Mutating an antibody Fv against the toxin RelE

The target is the addiction module toxin RelE from the Parcubacteria group (residues unprefixed): MGAWEIEFSPKAEYELSKLDPATRRRIIDKLDWFLDNFEFVNHESLKGEYGEFCKFRVGKMRIFYRIDYVINKIKIEYLDPRDKAYR

The starting Fv (heavy chain H: and light chain L:, each numbered sequentially): VH: QVQLVQSGAEVKKPGSSVKVSCKASGGNLKDYVVSWVRQAPGQGLEYLGWIMPYYGFAKYNEKFKGRVTITADKSTSTAYMELSSLRSEDTAVYYCARDKLPLVDPSTNEEYWGQGTMVTVSS VL: DVVMTQSPLSLPVTLGQPASISCRSSQSYSGRLSRSFIYWFQQRPGQSPRRLIYKVSNRDSGVPDRFSGSGSGTDFTLKISRVEAEDVGVYYCMQDLHIPPTFGQGTKLEIK

This is the structural model for those sequences.
Amino acid sequence: MGAWEIEFSPKAEYELSKLDPATRRRIIDKLDWFLDNFEFVNHESLKGEYGEFCKFRVGKMRIFYRIDYVINKIKIEYLDPRDKAYR
Amino acid sequence: QVQLVQSGAEVKKPGSSVKVSCKASGGNLKDYVVSWVRQAPGQGLEYLGWIMPYYGFAKYNEKFKGRVTITADKSTSTAYMELSSLRSEDTAVYYCARDKLPLVDPSTNEEYWGQGTMVTVSS
Amino acid sequence: DVVMTQSPLSLPVTLGQPASISCRSSQSYSGRLSRSFIYWFQQRPGQSPRRLIYKVSNRDSGVPDRFSGSGSGTDFTLKISRVEAEDVGVYYCMQDLHIPPTFGQGTKLEIK
């Protein structure tokens, strides 16, 4: 089994950079957990036109990602505190 | 090849301000982070802050709270660092550096440093 | 602020011998993503710093393979397998997960 890697889009990194230090660290720690447990996570896909995206929650923050199974890469595409646009 | 060229050395009086420029030639700044780091004579490196020029978003070391302003002009590929209310302990070489965003894969050689700008604060 | 503590601060080494520099952080970087924020820099006499190592252990382009980095948690190490004359300078570890980014105090490597 190849090791999974995380990559951020520039927009996602910008959004992460705007967060307070404690929230940013919490997200980084959760993503580290996520990498270690990737194969055991039940990945929640979005519906409709966003069906290629998955999401998970860290506190009030939603993290939207795509999975490339060919190269074992998780692409973090954006972070959003709101809960409506991604359905 | 990318080169970061900084403005020349400055001698300043206490209480004044200095603005150091950092121009990229052979490349751009807009898709990167531009950081400012200083080094007092015989001392180590100290981070002042950074900017993401595309977003116009800067963050600062709180140690310099209210004294440092970092800006960028995307059209001229130039970043600026302004330090106000200068004190003698601000005497240092000031460096700019460009690198990829930390979480966008930095596997390519895209990190560059300016030559440094000596700022001397004396009465 | 995250404190990065280097040892030794002064490192005289005979040409051709190995060198090892330690860096200990006041915060832990155990996961693969959190280790992405650990770097080593070299500053040769009279020059600007340059990045040597990113993500704890990855050499930057053009860095000789005699340089290696390792570590996890709070403890990180830079090793030079055989010191050459061009390796004289000051070496800094750095973290940029927590704002502000912080450097270690520097380790001055000299030829004995």
């Amino acid at each position: 089994m190849g090791a999974w890697e995380i990559e951020f889009s520039p927009k996602a990194e910008y959004e992460l950079s705007k967060l307070d230090p404690a929230t940013r660290r919490r997200i980084i720690d959760k993503l580290d957990w996520f990498l270690d447990n990737f194969e055991f996570v039940n990945h929640e896909s979005l519906k409709g036109e966003y069906g290629e995206f998955c999401k998970f929650r860290v506190g009030k923050m939603r993290i939207f990602y795509r999975i490339d199974y060919v190269i074992n890469k998780i692409k973090i595409e954006y972070l959003d505190p709101r809960d409506k646009a991604y359905r | 090849q990318v080169q970061l060229v900084q403005s020349g050395a400055e001698v300043k009086k206490p209480g004044s301000s200095v603005k150091v420029s950092c121009k990229a030639s052979g490349g751009n700044l807009k898709d990167y982070v531009v950081s400012w780091v200083r080094q007092a004579p015989g001392q180590g490196l100290e981070y002042l802050g950074w900017i993401m020029p595309y977003y116009g978003f800067a963050k600062y070391n709180e140690k310099f709270k209210g004294r440092v302003t970092i800006t960028a002009d995307k059209s001229t590929s130039t970043a600026y660092m302004e330090l106000s209310s200068l004190r003698s302990e601000d005497t240092a070489v000031y460096y700019c550096a460009r690198d990829k965003l930390p979480l966008v894969d930095p596997s390519t050689n895209e990190e560059y440093w300016g030559q440094g700008t000596m700022v001397t604060v004396s009465s | 602020d995250v404190v990065m503590t280097q040892s030794p601060l002064s490192l005289p080494v005979t040409l051709g011998q190995p060198a090892s520099i330690s860096c200990r952080s006041s915060q832990s970087y155990s996961g693969r993503l959190s280790r992405s924020f650990i770097y080593w820099f070299q500053q040769r006499p009279g020059q600007s710093p340059r990045r040597l190592i990113y993500k704890v252990s990855n050499r930057d382009s053009g860095v000789p393979d005699r340089f290696s980095g390792s570590g996890s948690g709070t403890d990180f190490t830079l090793k030079i397998s055989r010191v050459e004359a061009e390796d004289v300078g000051v070496y800094y570890c750095m973290q940029d997960l927590h704002i502000p980014p912080t450097f270690g105090q520097g380790t001055k490597l000299e030829i004995k």

Every structure here, and every gain, loss or tie in binding, is a computational estimate rather than a measurement.

Mutant 1. Problem: Is L:D96->S a neutral change for predicted binding? Solution: No, it's beneficial. This CDR-L3 position only grazes the target's R24, whether it holds aspartate or serine, so the contacts don't explain why shedding the charge helps. The serine is carried forward.

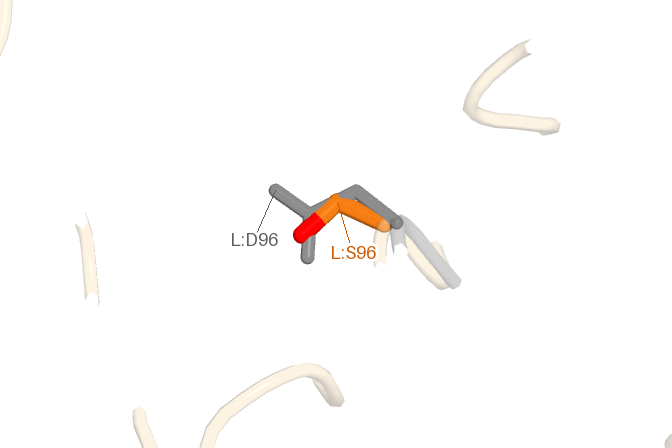
L:D96->S, with the old side chain gray and the new one orange; target residues, blue in close-ups, are too distant to appear here. Each close-up shows one of several predicted models, with close polar atoms joined by dashes; the text counts only contacts that most of the models share.

Mutant 2. Problem: Would adding H:N28->T and H:L101->K to the best design so far improve predicted binding? Solution: No, it's a setback. H:28 in CDR-H1 has no stable contact either way, and H:101 in CDR-H3 rests against E13 as leucine or lysine. Elsewhere, H:K59 gains a hydrogen bond to the S17 backbone, but the backbones of H:V104 and L:S28 lose theirs to E13 and R25. Neither mutation can be blamed alone, and the pair is dropped.

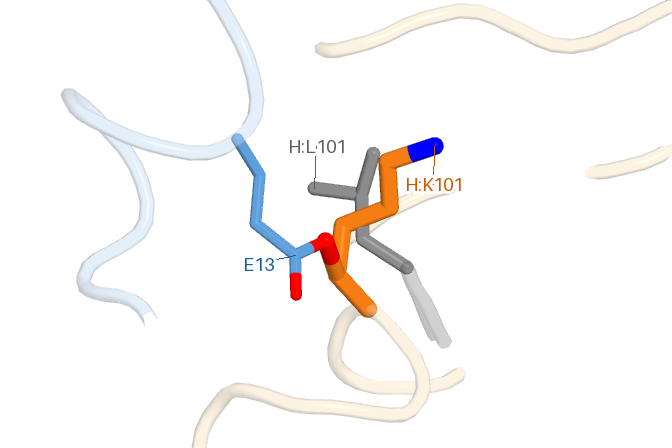
H:L101->K beside the target's E13.

Mutant 3. Problem: Is the variant with H:L101->K and H:D105->P predicted to bind more strongly? Solution: Yes, it appears to. The lysine keeps leucine's contact with E13 and adds a hydrogen bond to the F8 backbone. Proline packs against F8, where aspartate had no lasting contact. It may stiffen CDR-H3 and so position the lysine, though it is never tested alone. Both mutations are kept.

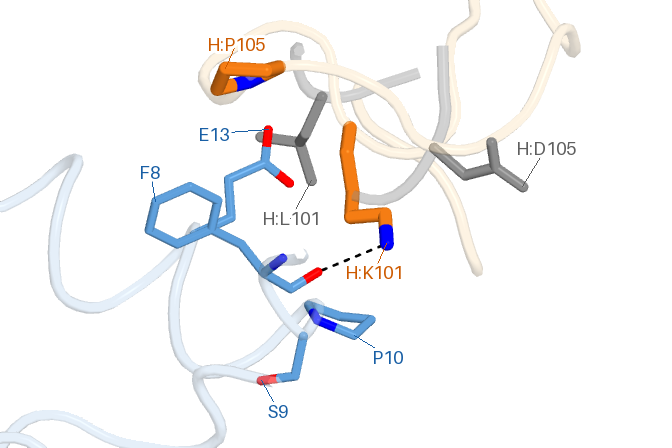
H:L101->K and H:D105->P with the target's F8, S9, P10 and E13.

Mutant 4. Problem: What impact does H:V104->G have on predicted binding strength? Solution: It decreases. This CDR-H3 valine sits against F8 and E13, whereas glycine hardly reaches E13, and neighboring H:L103 stops packing there too. Removing the side chain probably leaves a gap and loosens the loop. Valine stays.

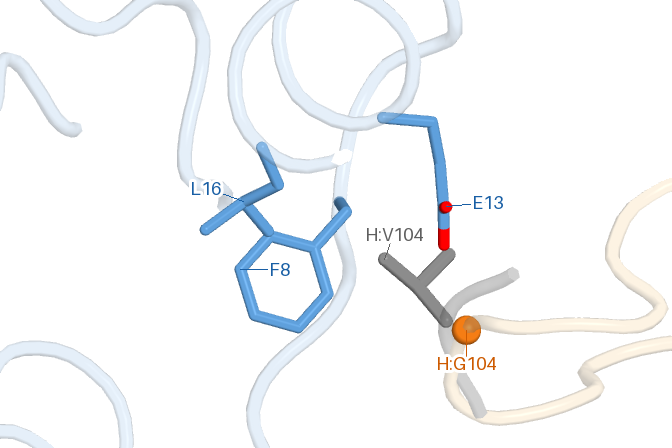
H:V104->G with the target's F8, E13 and L16.

Mutant 5. Problem: Is L:K55->H neutral as far as modelled binding goes? Solution: No, it's highly detrimental. The CDR-L2 lysine forms a salt bridge with E5, while the shorter, mostly uncharged histidine finds no steady partner. Three heavy-chain hydrogen bonds also vanish, suggesting that the charge pair helps seat the whole Fv. Lysine stays.

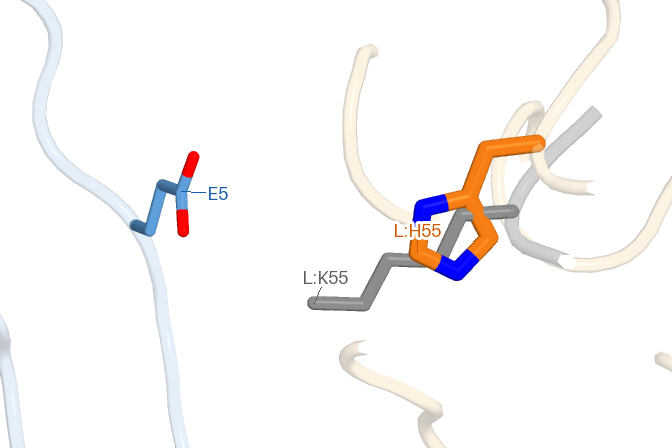
L:K55->H beside the target's E5.

Mutant 6. Problem: Would swapping the best design so far for the H:P105->V, L:S28->T and L:I99->Q variant improve computed binding? Solution: No, it's a lateral change. Valine covers F8 as proline did and also reaches E13. However, L:28 in CDR-L1 loses its backbone hydrogen bond to R25, and glutamine in CDR-L3 only brushes R24, where isoleucine packed. Gains and losses may cancel, and none of the three is kept.

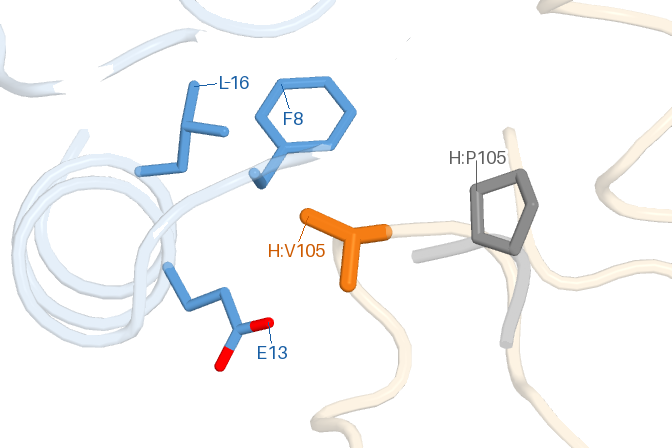
H:P105->V with the target's F8, E13 and L16, the old binder overlaid on the new pose.

Mutant 7. Problem: Is the variant with H:M52->S and H:K59->M expected to bind more strongly? Solution: No, it appears to bind more weakly. In CDR-H2, H:M52 lies against E13 and Y14, and H:K59 hydrogen-bonds to the S17 backbone. Neither replacement holds a contact, plausibly because serine is too short and methionine lacks lysine's donor group. The pose shifts, and H:Y55 loses its hold on K11 and Y14. Both mutations are dropped.

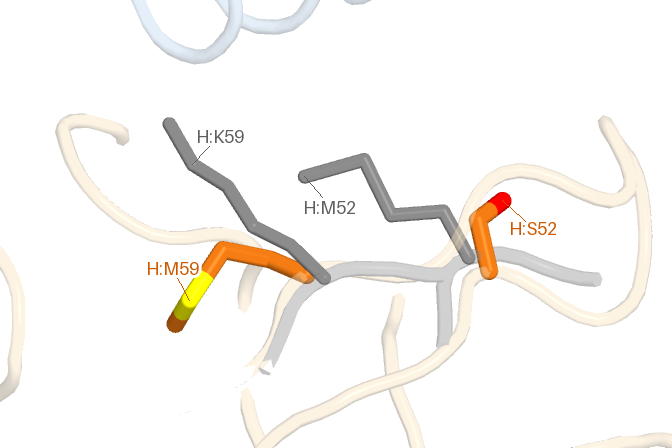
H:M52->S and H:K59->M, the old binder overlaid on the new pose, with no target residue near enough to draw.

Mutant 8. Problem: How do H:N28->T, H:P102->H and H:S107->D affect predicted binding strength? Solution: It increases. H:28 still makes no stable contact. In CDR-H3, H:102 goes from grazing E13 to bonding with it through the backbone, perhaps because histidine has the amide hydrogen that proline lacks. H:D107 packs against E7 as serine did, but brings like charges together, normally a cost. The new bond is a tempting explanation, but the credit belongs to the set, and all three are carried forward.

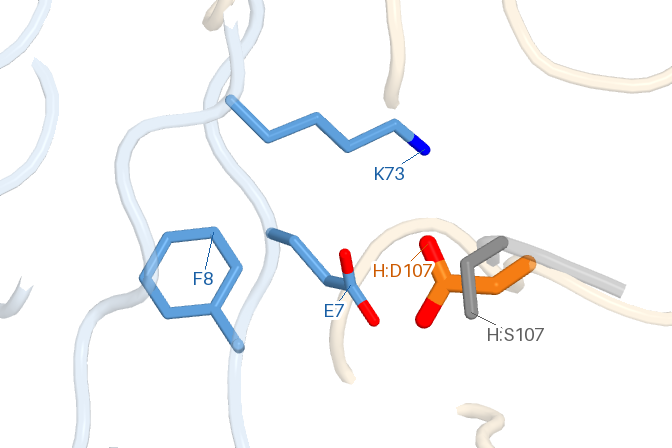
H:S107->D with the target's E7, F8 and K73.

Mutant 9. Problem: Is combining H:F57->I with L:S96->D neutral for predicted binding? Solution: No, it's strongly detrimental. The CDR-H2 phenylalanine spans Y14 and K18, while the smaller isoleucine reaches only Y14. L:S96 by now makes a backbone hydrogen bond to R24, which disappears with aspartate. The reversion probably contributes, given mutant 1, but its share is unknown. Neither is kept.

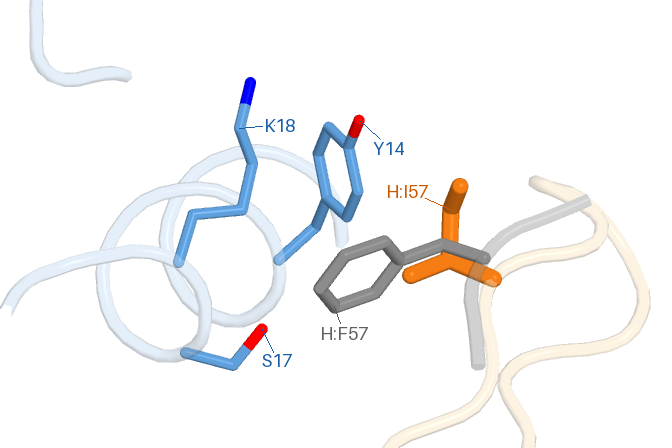
H:F57->I with the target's Y14, S17 and K18.

Mutant 10. Problem: Would H:K101->Y improve the modelled binding of the best design so far? Solution: No, it's a step back. Tyrosine lies against P10 and E13 but gives up lysine's hydrogen bond to the F8 backbone. Along the loop, H:L103, H:V104 and H:P105 each lose a contact, so the bulky ring may be displacing its neighbors. Lysine stays.

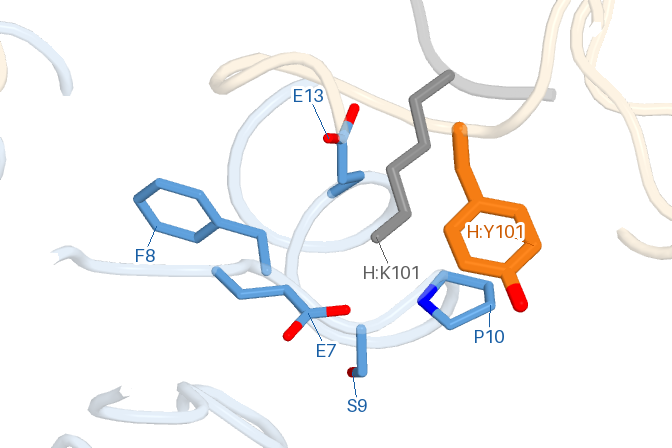
H:K101->Y with the target's E7, F8, S9, P10 and E13.

Mutant 11. Problem: Is the H:K59->H variant predicted to bind more tightly? Solution: No, it appears weaker. Histidine preserves the hydrogen bond to the S17 backbone and even packs against that residue. The cost may lie nearby: H:M52 and H:Y55 come off Y14, and H:F57 trades K18 for P10. The mutation is dropped.

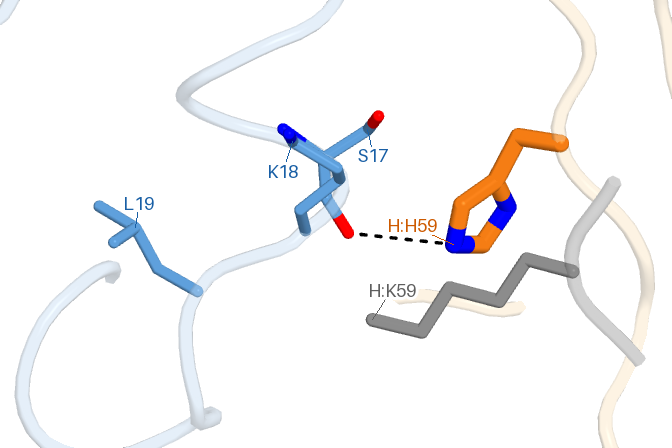
H:K59->H with the target's S17, K18 and L19.

Mutant 12. Problem: What do H:V104->I and L:I99->E do to computed binding strength? Solution: It falls. The larger isoleucine keeps F8 but loses E13, and H:P105 comes off F8, which hints at crowding. Glutamate could in principle pair with R24, yet it barely reaches the arginine that L:I99 packed against. A new salt bridge from H:K101 to E7 doesn't rescue the pair, and both are dropped.

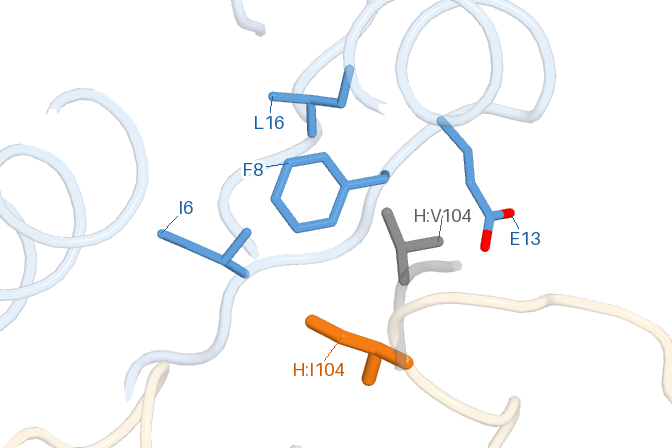
H:V104->I with the target's I6, F8, E13 and L16.

Mutant 13. Problem: Is H:K101->S a neutral change for predicted binding? Solution: No, it's detrimental. Serine hydrogen-bonds to E13, but lysine's packing there and its bond to the F8 backbone are gone, as are the H:L103 backbone bonds to E13 and R24. Together with the tyrosine result, this suggests that reaching the F8 backbone matters in this version of the loop. Lysine stays.

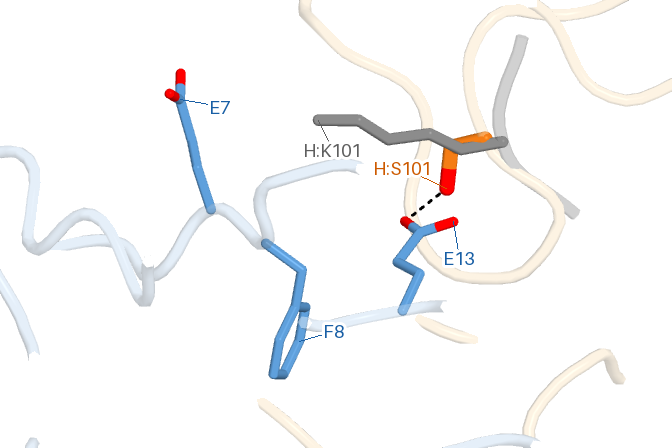
H:K101->S with the target's E7, F8 and E13.

Mutant 14. Problem: Would adding H:V33->N, H:Y55->E and L:Q27->D to the best design so far improve expected binding? Solution: No, it's a setback. Two glancing contacts become polar ones: H:N33 in CDR-H1 hydrogen-bonds to E13, and L:D27 in CDR-L1 forms a salt bridge with R25. But H:E55 retains only P10, losing tyrosine's packing against Y14 and its bond to the K11 backbone. H:M52 leaves Y14 too, and these losses may outweigh the gains. All three are dropped.

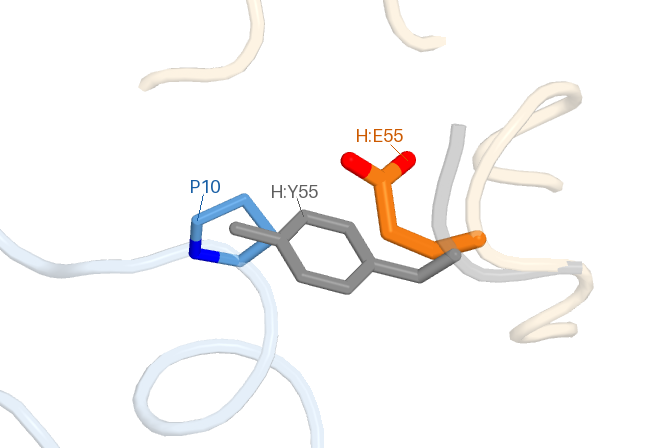
H:Y55->E beside the target's P10, the old binder overlaid on the new pose.

Mutant 15. Problem: Is the variant with H:D107->S, L:S34->K and L:F37->W predicted to bind more strongly? Solution: No, it appears far weaker. It cannot be placed reliably on the target, so its contacts are unknown. Beforehand, H:D107 lies against E7, while in CDR-L1, L:S34 hydrogen-bonds to D32 through both backbone and side chain, and L:F37 rests on I28. Since earlier designs tolerate H:S107, the two bulkier light-chain residues are the likelier cause. None is kept.

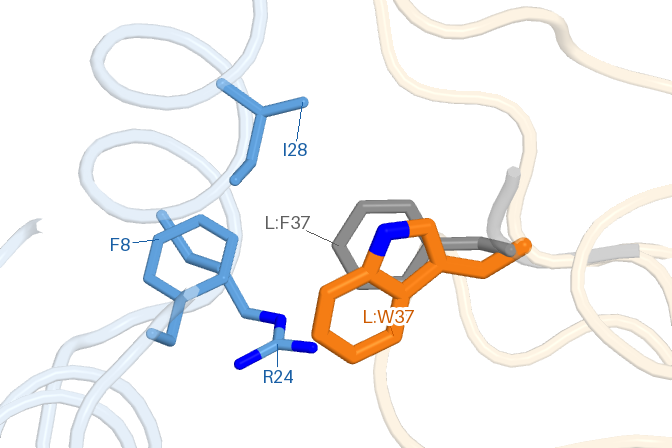
L:F37->W with the target's F8, R24 and I28, the variant overlaid on the earlier design's pose.

The best design overall is mutant 8, which carries H:N28->T, H:L101->K, H:P102->H, H:D105->P, H:S107->D and L:D96->S. It is predicted to bind far better than the start, with a confidently modelled interface.

Its sequence is: VH: QVQLVQSGAEVKKPGSSVKVSCKASGGTLKDYVVSWVRQAPGQGLEYLGWIMPYYGFAKYNEKFKGRVTITADKSTSTAYMELSSLRSEDTAVYYCARDKKHLVPPDTNEEYWGQGTMVTVSS VL: DVVMTQSPLSLPVTLGQPASISCRSSQSYSGRLSRSFIYWFQQRPGQSPRRLIYKVSNRDSGVPDRFSGSGSGTDFTLKISRVEAEDVGVYYCMQSLHIPPTFGQGTKLEIK

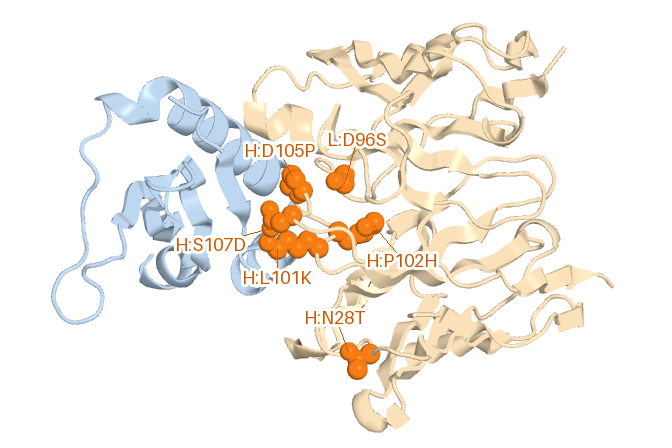
The final complex, with the target pale blue, the binder pale orange and side chains that differ from the start as orange spheres.

So what does RelE want from a binder? Between its strand residue F8 and helix residue E13, the predictions favor a closely fitted CDR-H3. That means a long hydrogen-bond donor, lysine, at H:101, backbone bonds to E13 from H:102 and H:103, and compact nonpolar side chains: valine at H:104 and proline, or possibly valine, at H:105. Along the helix from P10 to K18, they favor methionine at H:52 and aromatic rings at H:55 and H:57 around Y14, with H:K59 reaching the S17 backbone.

On the light chain, the predictions favor lysine at L:55 opposite E5, serine over aspartate at L:96, and probably a nonpolar L:99 against R24. The helix from R24 to D36 is held by hydrophobic L:L33, L:F37 and L:L97 around I28, and by polar pairings of L:H98 with R25, L:S34 with D32 and L:R32 with D36, though none of these is tested alone.

The changes to avoid, by these predictions, are those that break the E5 salt bridge, strip the side chain from H:104 or thin the packing around Y14 and K18, and probably those that enlarge L:34 and L:37 together. An extra hydrogen bond or salt bridge is no promise of improvement when existing packing is lost along the way.